Substitutions in a nanobody against a HIRAN domain-containing protein

Target, a HIRAN domain-containing protein from Microbacteriaceae: MWPFKRRRAASSVPVGAVDLRGLESTRVRVKGTAHYVAQELRESMGGPVYVLRREPGNPHDGWALAVWWGEQRVGYVSAAKAAALSPLLDRVGDTFVVSGMGAYTNSTRLWVDLPKVPALRAFVGSRSVGGSSTF

Starting nanobody, numbered sequentially along its chain: EVQLVESGGGVVQPGGSLRLSCAASGSIFSLYYMAWYRQAPGKQRELVALITSGGKAYSADSVKGRFTISRVNAKDTVYLQMNSLRPEDTALYYCYMFDPETGYLNSYWGQGTLVTVSS

Backbone model:
Amino acid sequence: MWPFKRRRAASSVPVGAVDLRGLESTRVRVKGTAHYVAQELRESMGGPVYVLRREPGNPHDGWALAVWWGEQRVGYVSAAKAAALSPLLDRVGDTFVVSGMGAYTNSTRLWVDLPKVPALRAFVGSRSVGGSSTF
Amino acid sequence: EVQLVESGGGVVQPGGSLRLSCAASGSIFSLYYMAWYRQAPGKQRELVALITSGGKAYSADSVKGRFTISRVNAKDTVYLQMNSLRPEDTALYYCYMFDPETGYLNSYWGQGTLVTVSS
């Protein structure tokens, strides 16, 4: 059965995405890019904005946090960082906007800015009923 | 307003060819990466082909050698030439336009054009 609904062109972040770019962050390398980014595109991928997507159904890691650039999966957050962040992220959504850095001439490395745990905890608390934050 | 309009889909026999077109309006087309995605019933949407603003083209492994993406910036149009079509190529094909400098903030989808490969 083909879908009946058609998508219109869109110019913004996905509906329901949580923007984390204002939080104190640490820039980390995206893992697994060699697997997800085609060889001929590796110096042309990435940019200043990424989307993190939670994958709670990932058969290898229930804390998995996928990294997307546009509609292309480009890798994952490391298992250690995902384990620290994903329990907190799950309290506020499943799709998140972060800043980062793309590839450039002679480099295929992609980078994302992950919120530091204290900043993310405060952010989550400020959005929860019955909590307050000095963010 | 940015709009993407796909055309060229239809019904074709195995081994046949189709050429999809996607006309863009409301943007500086030459600055964008363009791509074709497809989605078949019960499957996740997948990248088929991508062409950078500089004209560097990629086709996914499942279609490499059969499908070729191209662009004509003077016409604000991206194309997908689909040769040696197979039943498994049956899907709704979507045009995607993406600004590499602003990332996700300036990206757009077309409405899709249906390709059916059957005998």

All structures and changes in binding described here are predictions, not measurements.

1. Problem: If we swap in L105I, does the binder hold the target any differently? Solution: Yes, it is predicted to lose hold. The binder's Leu105, in CDR3, only grazes target Ser12, Val13 and Arg21, yet isoleucine leaves no reliable pose. Branching nearer the backbone may suit the loop poorly, but such light contacts do not explain the loss. The starting design remains the parent.

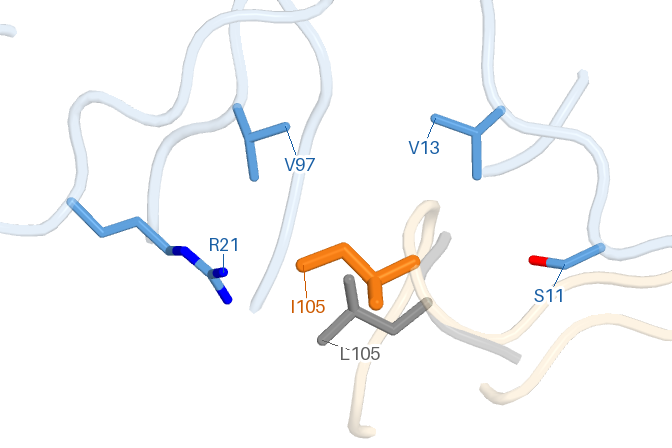
L105I with target Ser11, Val13, Arg21 and Val97, showing the old side chain in gray, the new in orange and the target's residues in blue. These views use one predicted model apiece and draw its polar contacts as dashes; the discussion ignores those that don't recur across predictions.

2. Problem: What happens to binding when the binder carries P100T? Solution: Predicted binding deteriorates sharply. Pro100 in CDR3 rests against target Trp69, and the threonine design cannot be placed with confidence. Proline may both stiffen the loop and offer a compact nonpolar face to the indole ring.

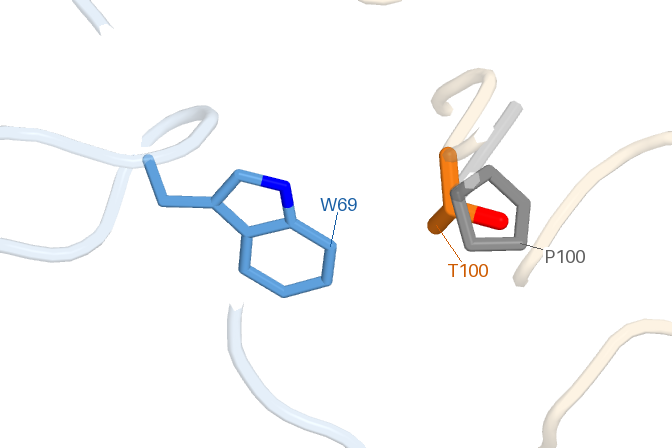
P100T beside target Trp69.

3. Problem: Assuming Y96R+S107I were built, would it beat the parent? Solution: Probably not; it is expected to fall short. In CDR3, Tyr96 lies against target Gly70 and Glu71, while Ser107 skims target Ala10 and Ser11. Arginine could in principle pair with Glu71, but no dependable pose emerges, and neither substitution can be blamed alone.

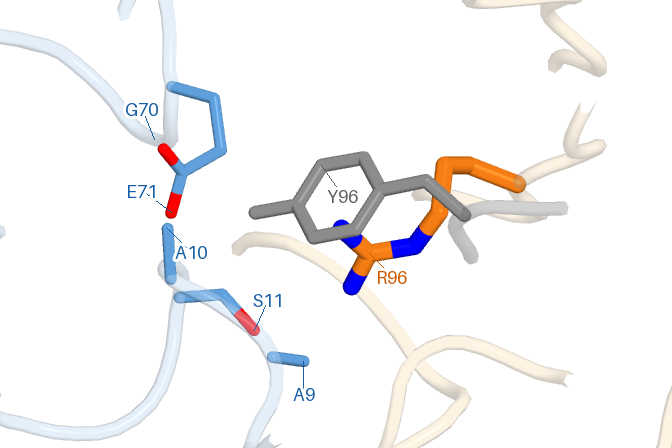
Y96R with target Ala9, Ala10, Ser11, Gly70 and Glu71.

4. Problem: Does P100F cost us anything in binding? Solution: Yes, a great deal of predicted binding is lost. An aromatic ring might stack on target Trp69, where the binder's proline sits, but the pose becomes uncertain. With threonine also faring badly, proline's shape and backbone constraint seem to matter more than hydrophobicity alone.

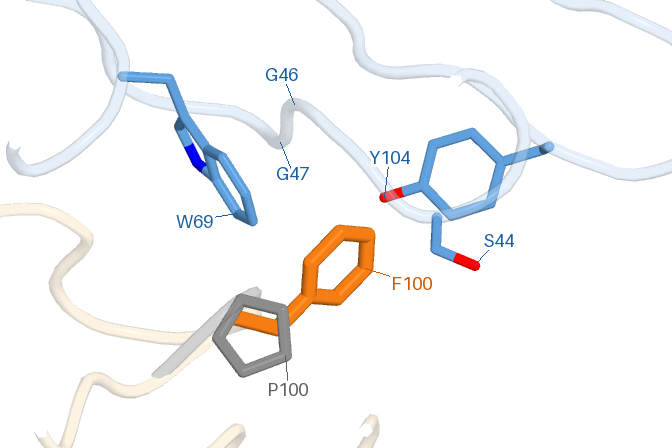
P100F with the target's Ser44, Gly46, Gly47, Trp69 and Tyr104.

5. Problem: Is binding worse or better with F98M? Solution: Better, as modelled. Phe98 in CDR3 contacts target Trp69, whereas methionine reaches both Trp69 and Gly70. The binder shifts, and its Tyr33 stops packing against target Ser44. A flexible nonpolar chain may follow this surface more closely than a rigid ring. This design becomes the parent.

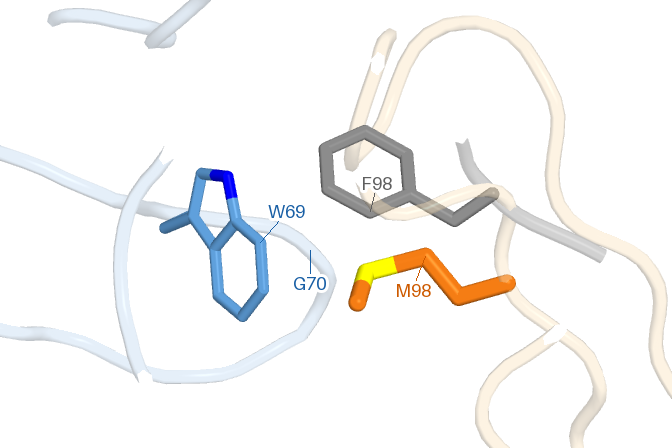
F98M beside target Trp69 and Gly70.

6. Problem: Is Y58I a gain or a loss for binding? Solution: A predicted loss. Tyr58 in CDR2 covers target Ala38, Glu40 and Leu41; isoleucine keeps only the last two. The pose moves, bringing binder Ile28 against target Arg7 and binder Asp99 and Glu101 against target Arg8. These additions apparently do not make up for the broad ring.

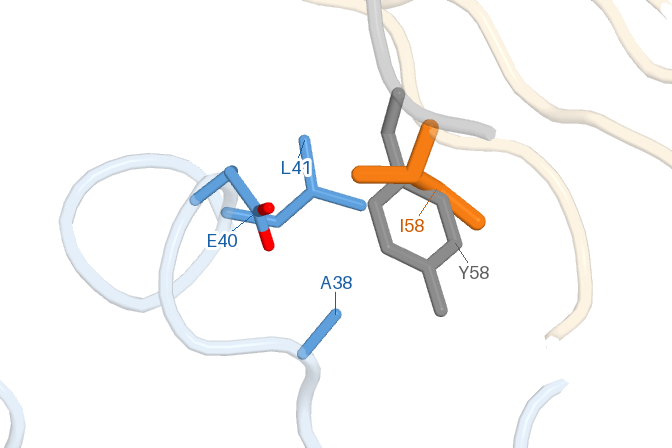
Y58I with target Ala38, Glu40 and Leu41.

7. Problem: With Y58R swapped in, does the binder's hold change? Solution: Yes, it is predicted to weaken greatly. Target Glu40 offers an opposite charge, but tyrosine's packing on Ala38, Glu40 and Leu41 gives way to an unresolved pose. Together with the isoleucine result, this suggests that the patch prefers a flat aromatic surface.

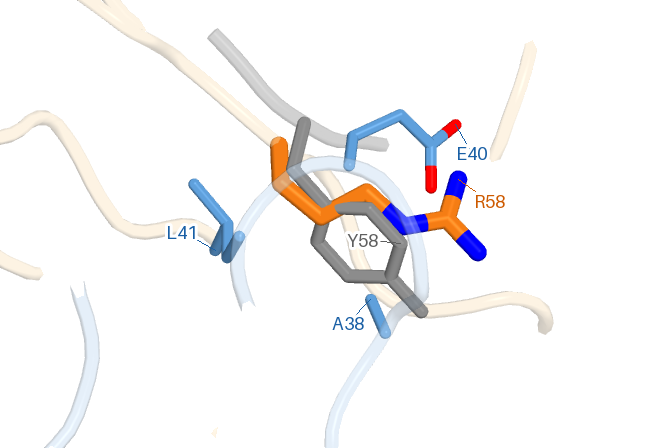
Y58R with target Ala38, Glu40 and Leu41.

8. Problem: What happens to binding when the binder carries T52L? Solution: It is expected to deteriorate badly. Thr52 in CDR2 only brushes target Ser44, and leucine yields no trustworthy complex. A larger, nonpolar side chain may crowd the site or disturb the loop, though the contacts do not show the cause.

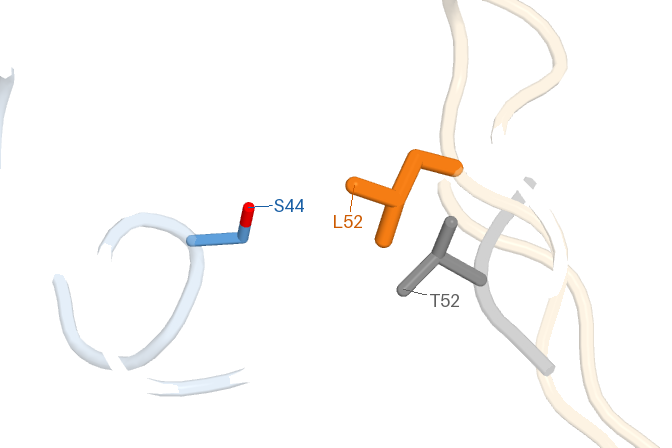
T52L beside target Ser44.

9. Problem: If I28D+Y104Q were built, would it beat the parent? Solution: Most likely, yes, by prediction. In CDR1, Ile28 has no lasting target contact, while Asp28 packs against target Arg7 and forms backbone-to-backbone hydrogen bonds with Arg6 and Arg7. A negative charge plausibly suits this arginine-rich stretch. In CDR3, Tyr104 lies on target Val51, Gly70 and Glu71; glutamine keeps the first two and hydrogen bonds to the Gly70 backbone. The pose also shifts, and the credit cannot be divided. Both substitutions enter the parent.

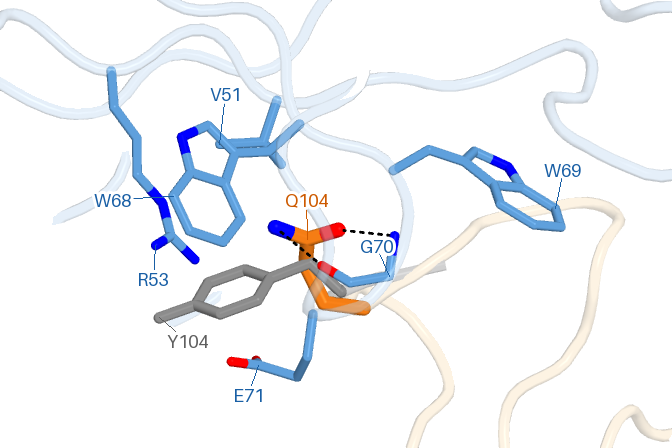
Y104Q with target Val51, Arg53, Trp68, Trp69, Gly70 and Glu71.

10. Problem: Does D99W+L105W cost us any binding? Solution: Yes, the computed loss is large. In the current parent's CDR3, Asp99 forms a salt bridge with target Arg8. Leu105 now nestles among target Ser12, Val13, Pro14, Val49 and Val97, with a backbone-to-backbone hydrogen bond to Ser12. The double tryptophan design has no convincing pose. The missing charge, the added bulk or both could be responsible.

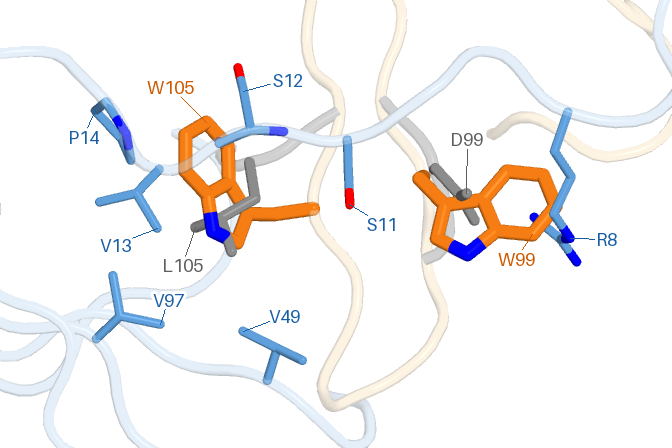
D99W+L105W laid onto the parent's pose, with target Arg8, Ser12, Val13, Pro14, Val49 and Val97.

11. Problem: Is binding worse or better with Y32F+Y96Q? Solution: Much worse, as modelled. Tyr32 in CDR1 hydrogen bonds to the backbone of target Ala9; phenylalanine lacks the hydroxyl and keeps no steady contact. Tyr96 packs against target Glu71, whereas glutamine only skims Gly70 and Glu71. Binder Tyr37 also loses its packing on Glu71, and binder Gln104 its bond to Gly70. Two areas loosen together, so each substitution's share is unknown.

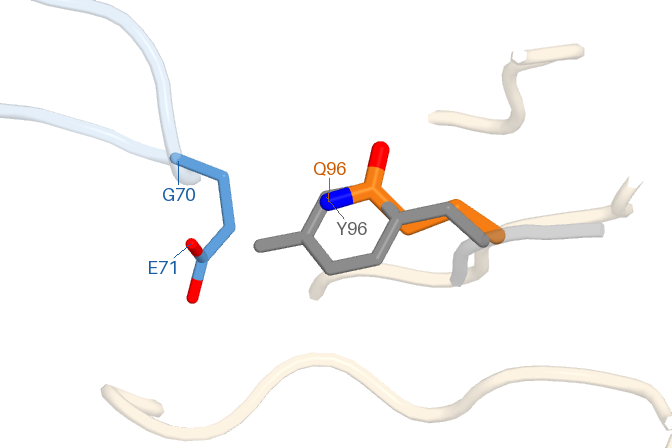
Y96Q beside target Gly70 and Glu71.

12. Problem: Is K56L a gain or a loss for binding? Solution: Seemingly neither; the prediction is about even. Lys56 in CDR2 hydrogen bonds to the backbone of target Glu40, while leucine lightly touches Glu40, Leu41 and Ser44. That bond appears dispensable, perhaps because water competes for it. The parent keeps lysine.

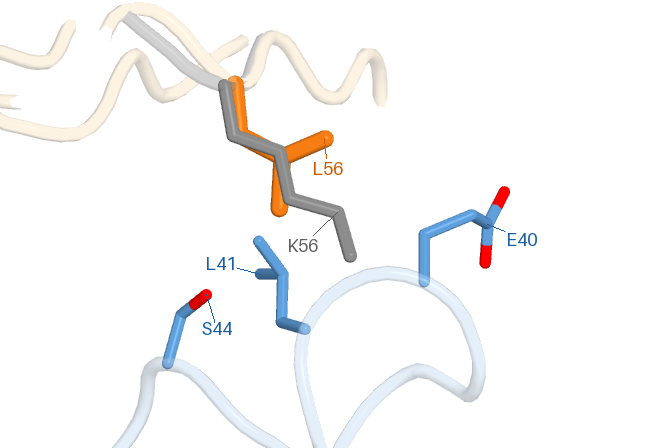
K56L with target Glu40, Leu41 and Ser44.

13. Problem: If we swap in G54D, does the binder hold on any differently? Solution: Yes, it is predicted to hold on better. Neither glycine nor aspartate at this CDR2 position makes a persistent contact with the target, so contacts do not explain the gain. An effect on loop shape or overall charge is possible. Asp54 is carried forward.

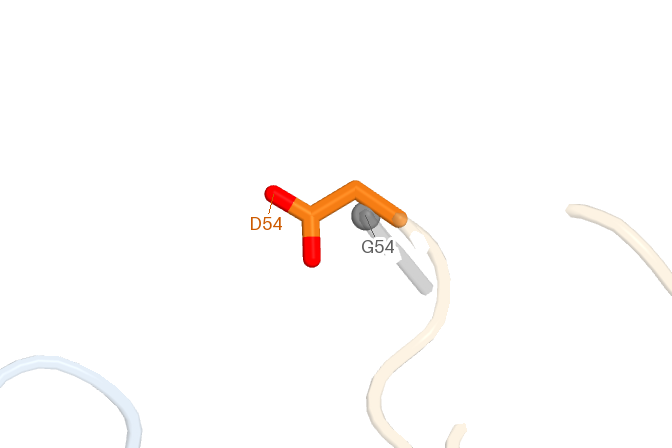
G54D, with no target residue near enough to be drawn.

14. Problem: What happens to binding when the binder carries L105Q? Solution: Predicted binding deteriorates steeply. Leu105 sits against target Ser12, Pro14, Val49 and Val97 and bonds to Ser12 through its backbone. With glutamine, the binder's placement is uncertain. A polar amide is probably a poor match for this largely hydrophobic patch.

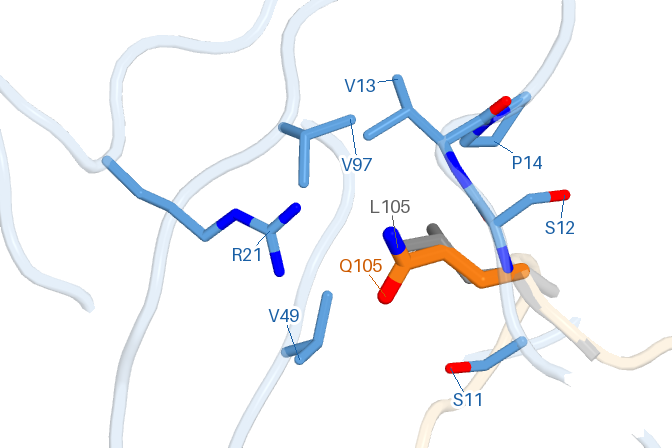
L105Q with target Ser12, Val13, Pro14, Arg21, Val49 and Val97.

15. Problem: Were L50F built, would it beat the parent? Solution: Probably not; it is expected to bind less well. Leu50 in CDR2 makes only slight contact with target Leu41. Phenylalanine packs against it, but binder Lys56 loses its hydrogen bond to the target's Glu40 backbone. Since K56L gives up that bond at no evident cost, the ring may be disturbing the fit more broadly.

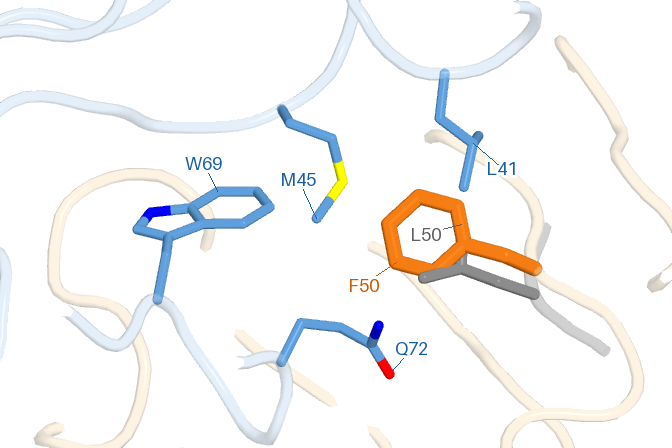
L50F with target Leu41, Met45, Trp69 and Gln72.

16. Problem: Does G103A cost us anything in binding? Solution: No, it gains predicted binding. Gly103 in CDR3 hardly meets target Trp69 and Gly70, whereas alanine packs against Trp69. The methyl group likely fills a small gap beside the indole and may also steady the loop. Ala103 joins the parent.

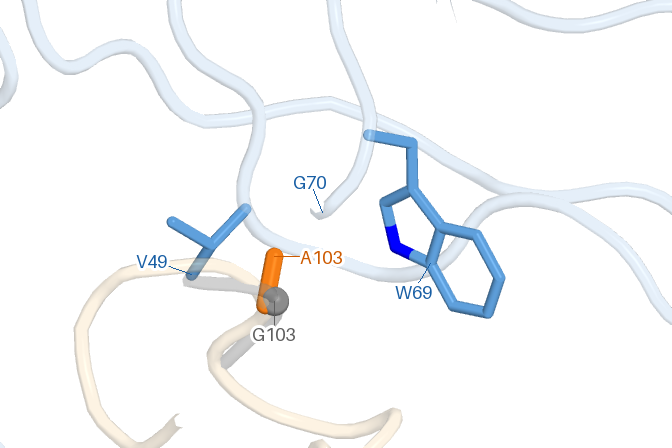
G103A with target Val49, Trp69 and Gly70.

17. Problem: Is binding worse or better with L105D? Solution: Far worse, by prediction. Leucine's backbone bond to target Ser12 and its packing on Ser12, Val13, Pro14, Val49 and Val97 shrink to a glancing contact with Pro14. The binder also loses the Arg45 salt bridge to target Glu71, the Lys56 bond to target Glu40 and the Asp99 packing on target Arg8. A short, charged side chain probably cannot occupy the nonpolar patch that helps anchor CDR3.

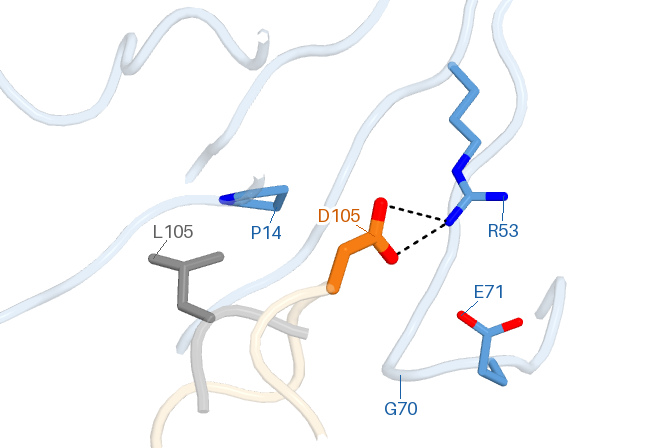
L105D with the parent laid onto the new pose, showing target Pro14, Arg53, Gly70 and Glu71.

The best design overall is design 16, which carries I28D+G54D+F98M+G103A+Y104Q. It has a confidently modelled interface and is predicted to bind far better than the starting nanobody.

Final sequence: EVQLVESGGGVVQPGGSLRLSCAASGSDFSLYYMAWYRQAPGKQRELVALITSDGKAYSADSVKGRFTISRVNAKDTVYLQMNSLRPEDTALYYCYMMDPETAQLNSYWGQGTLVTVSS

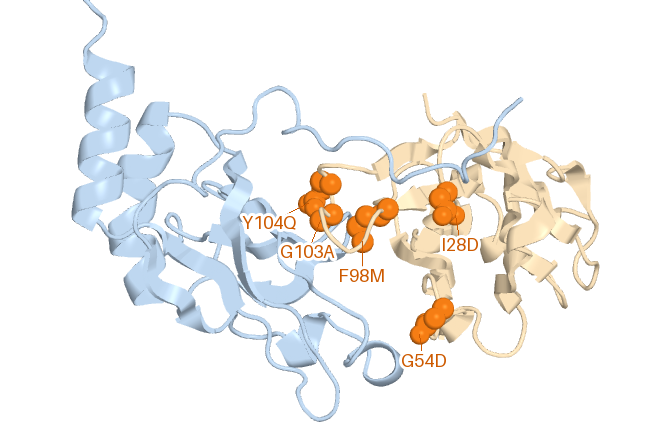
The whole final complex, with the target in pale blue, the binder in pale orange and side chains that differ from the start as orange spheres.

For this target, the predictions favor a closely fitted CDR3. Target Trp69 is best met by compact or flexible nonpolar side chains: binder Met98, Pro100 and Ala103, joined by Tyr33 from CDR1. Binder Leu105 suits the patch formed by target Val13, Pro14, Val49 and Val97, and no tested replacement matches it. Binder Gln104 reaches the target's Gly70 backbone, while binder Tyr37, Arg45, Tyr96 and Trp109 surround target Glu71.

Along the target's Arg6 to Ala9 stretch, the models favor acidic and hydrogen-bonding partners. Binder Asp76 pairs with Arg6, Asp99 pairs with Arg8, and Tyr32 and Asn106 bond to the Ala9 backbone. Across target Ala38, Glu40 and Leu41, they favor the aromatic ring of binder Tyr58, with binder Lys64 supplying a salt bridge to Glu40. Binder Asp54 helps for reasons the contacts leave open, Asp28 helps at most as part of a tested pair, and Lys56 appears replaceable.

The predictions argue against replacing binder Pro100 or Tyr58, putting polar or charged side chains at 105, and adding bulk at 50 or 52. They also discourage changing Tyr32, Tyr96 or Asp99, although those positions are tested only in combination with other substitutions.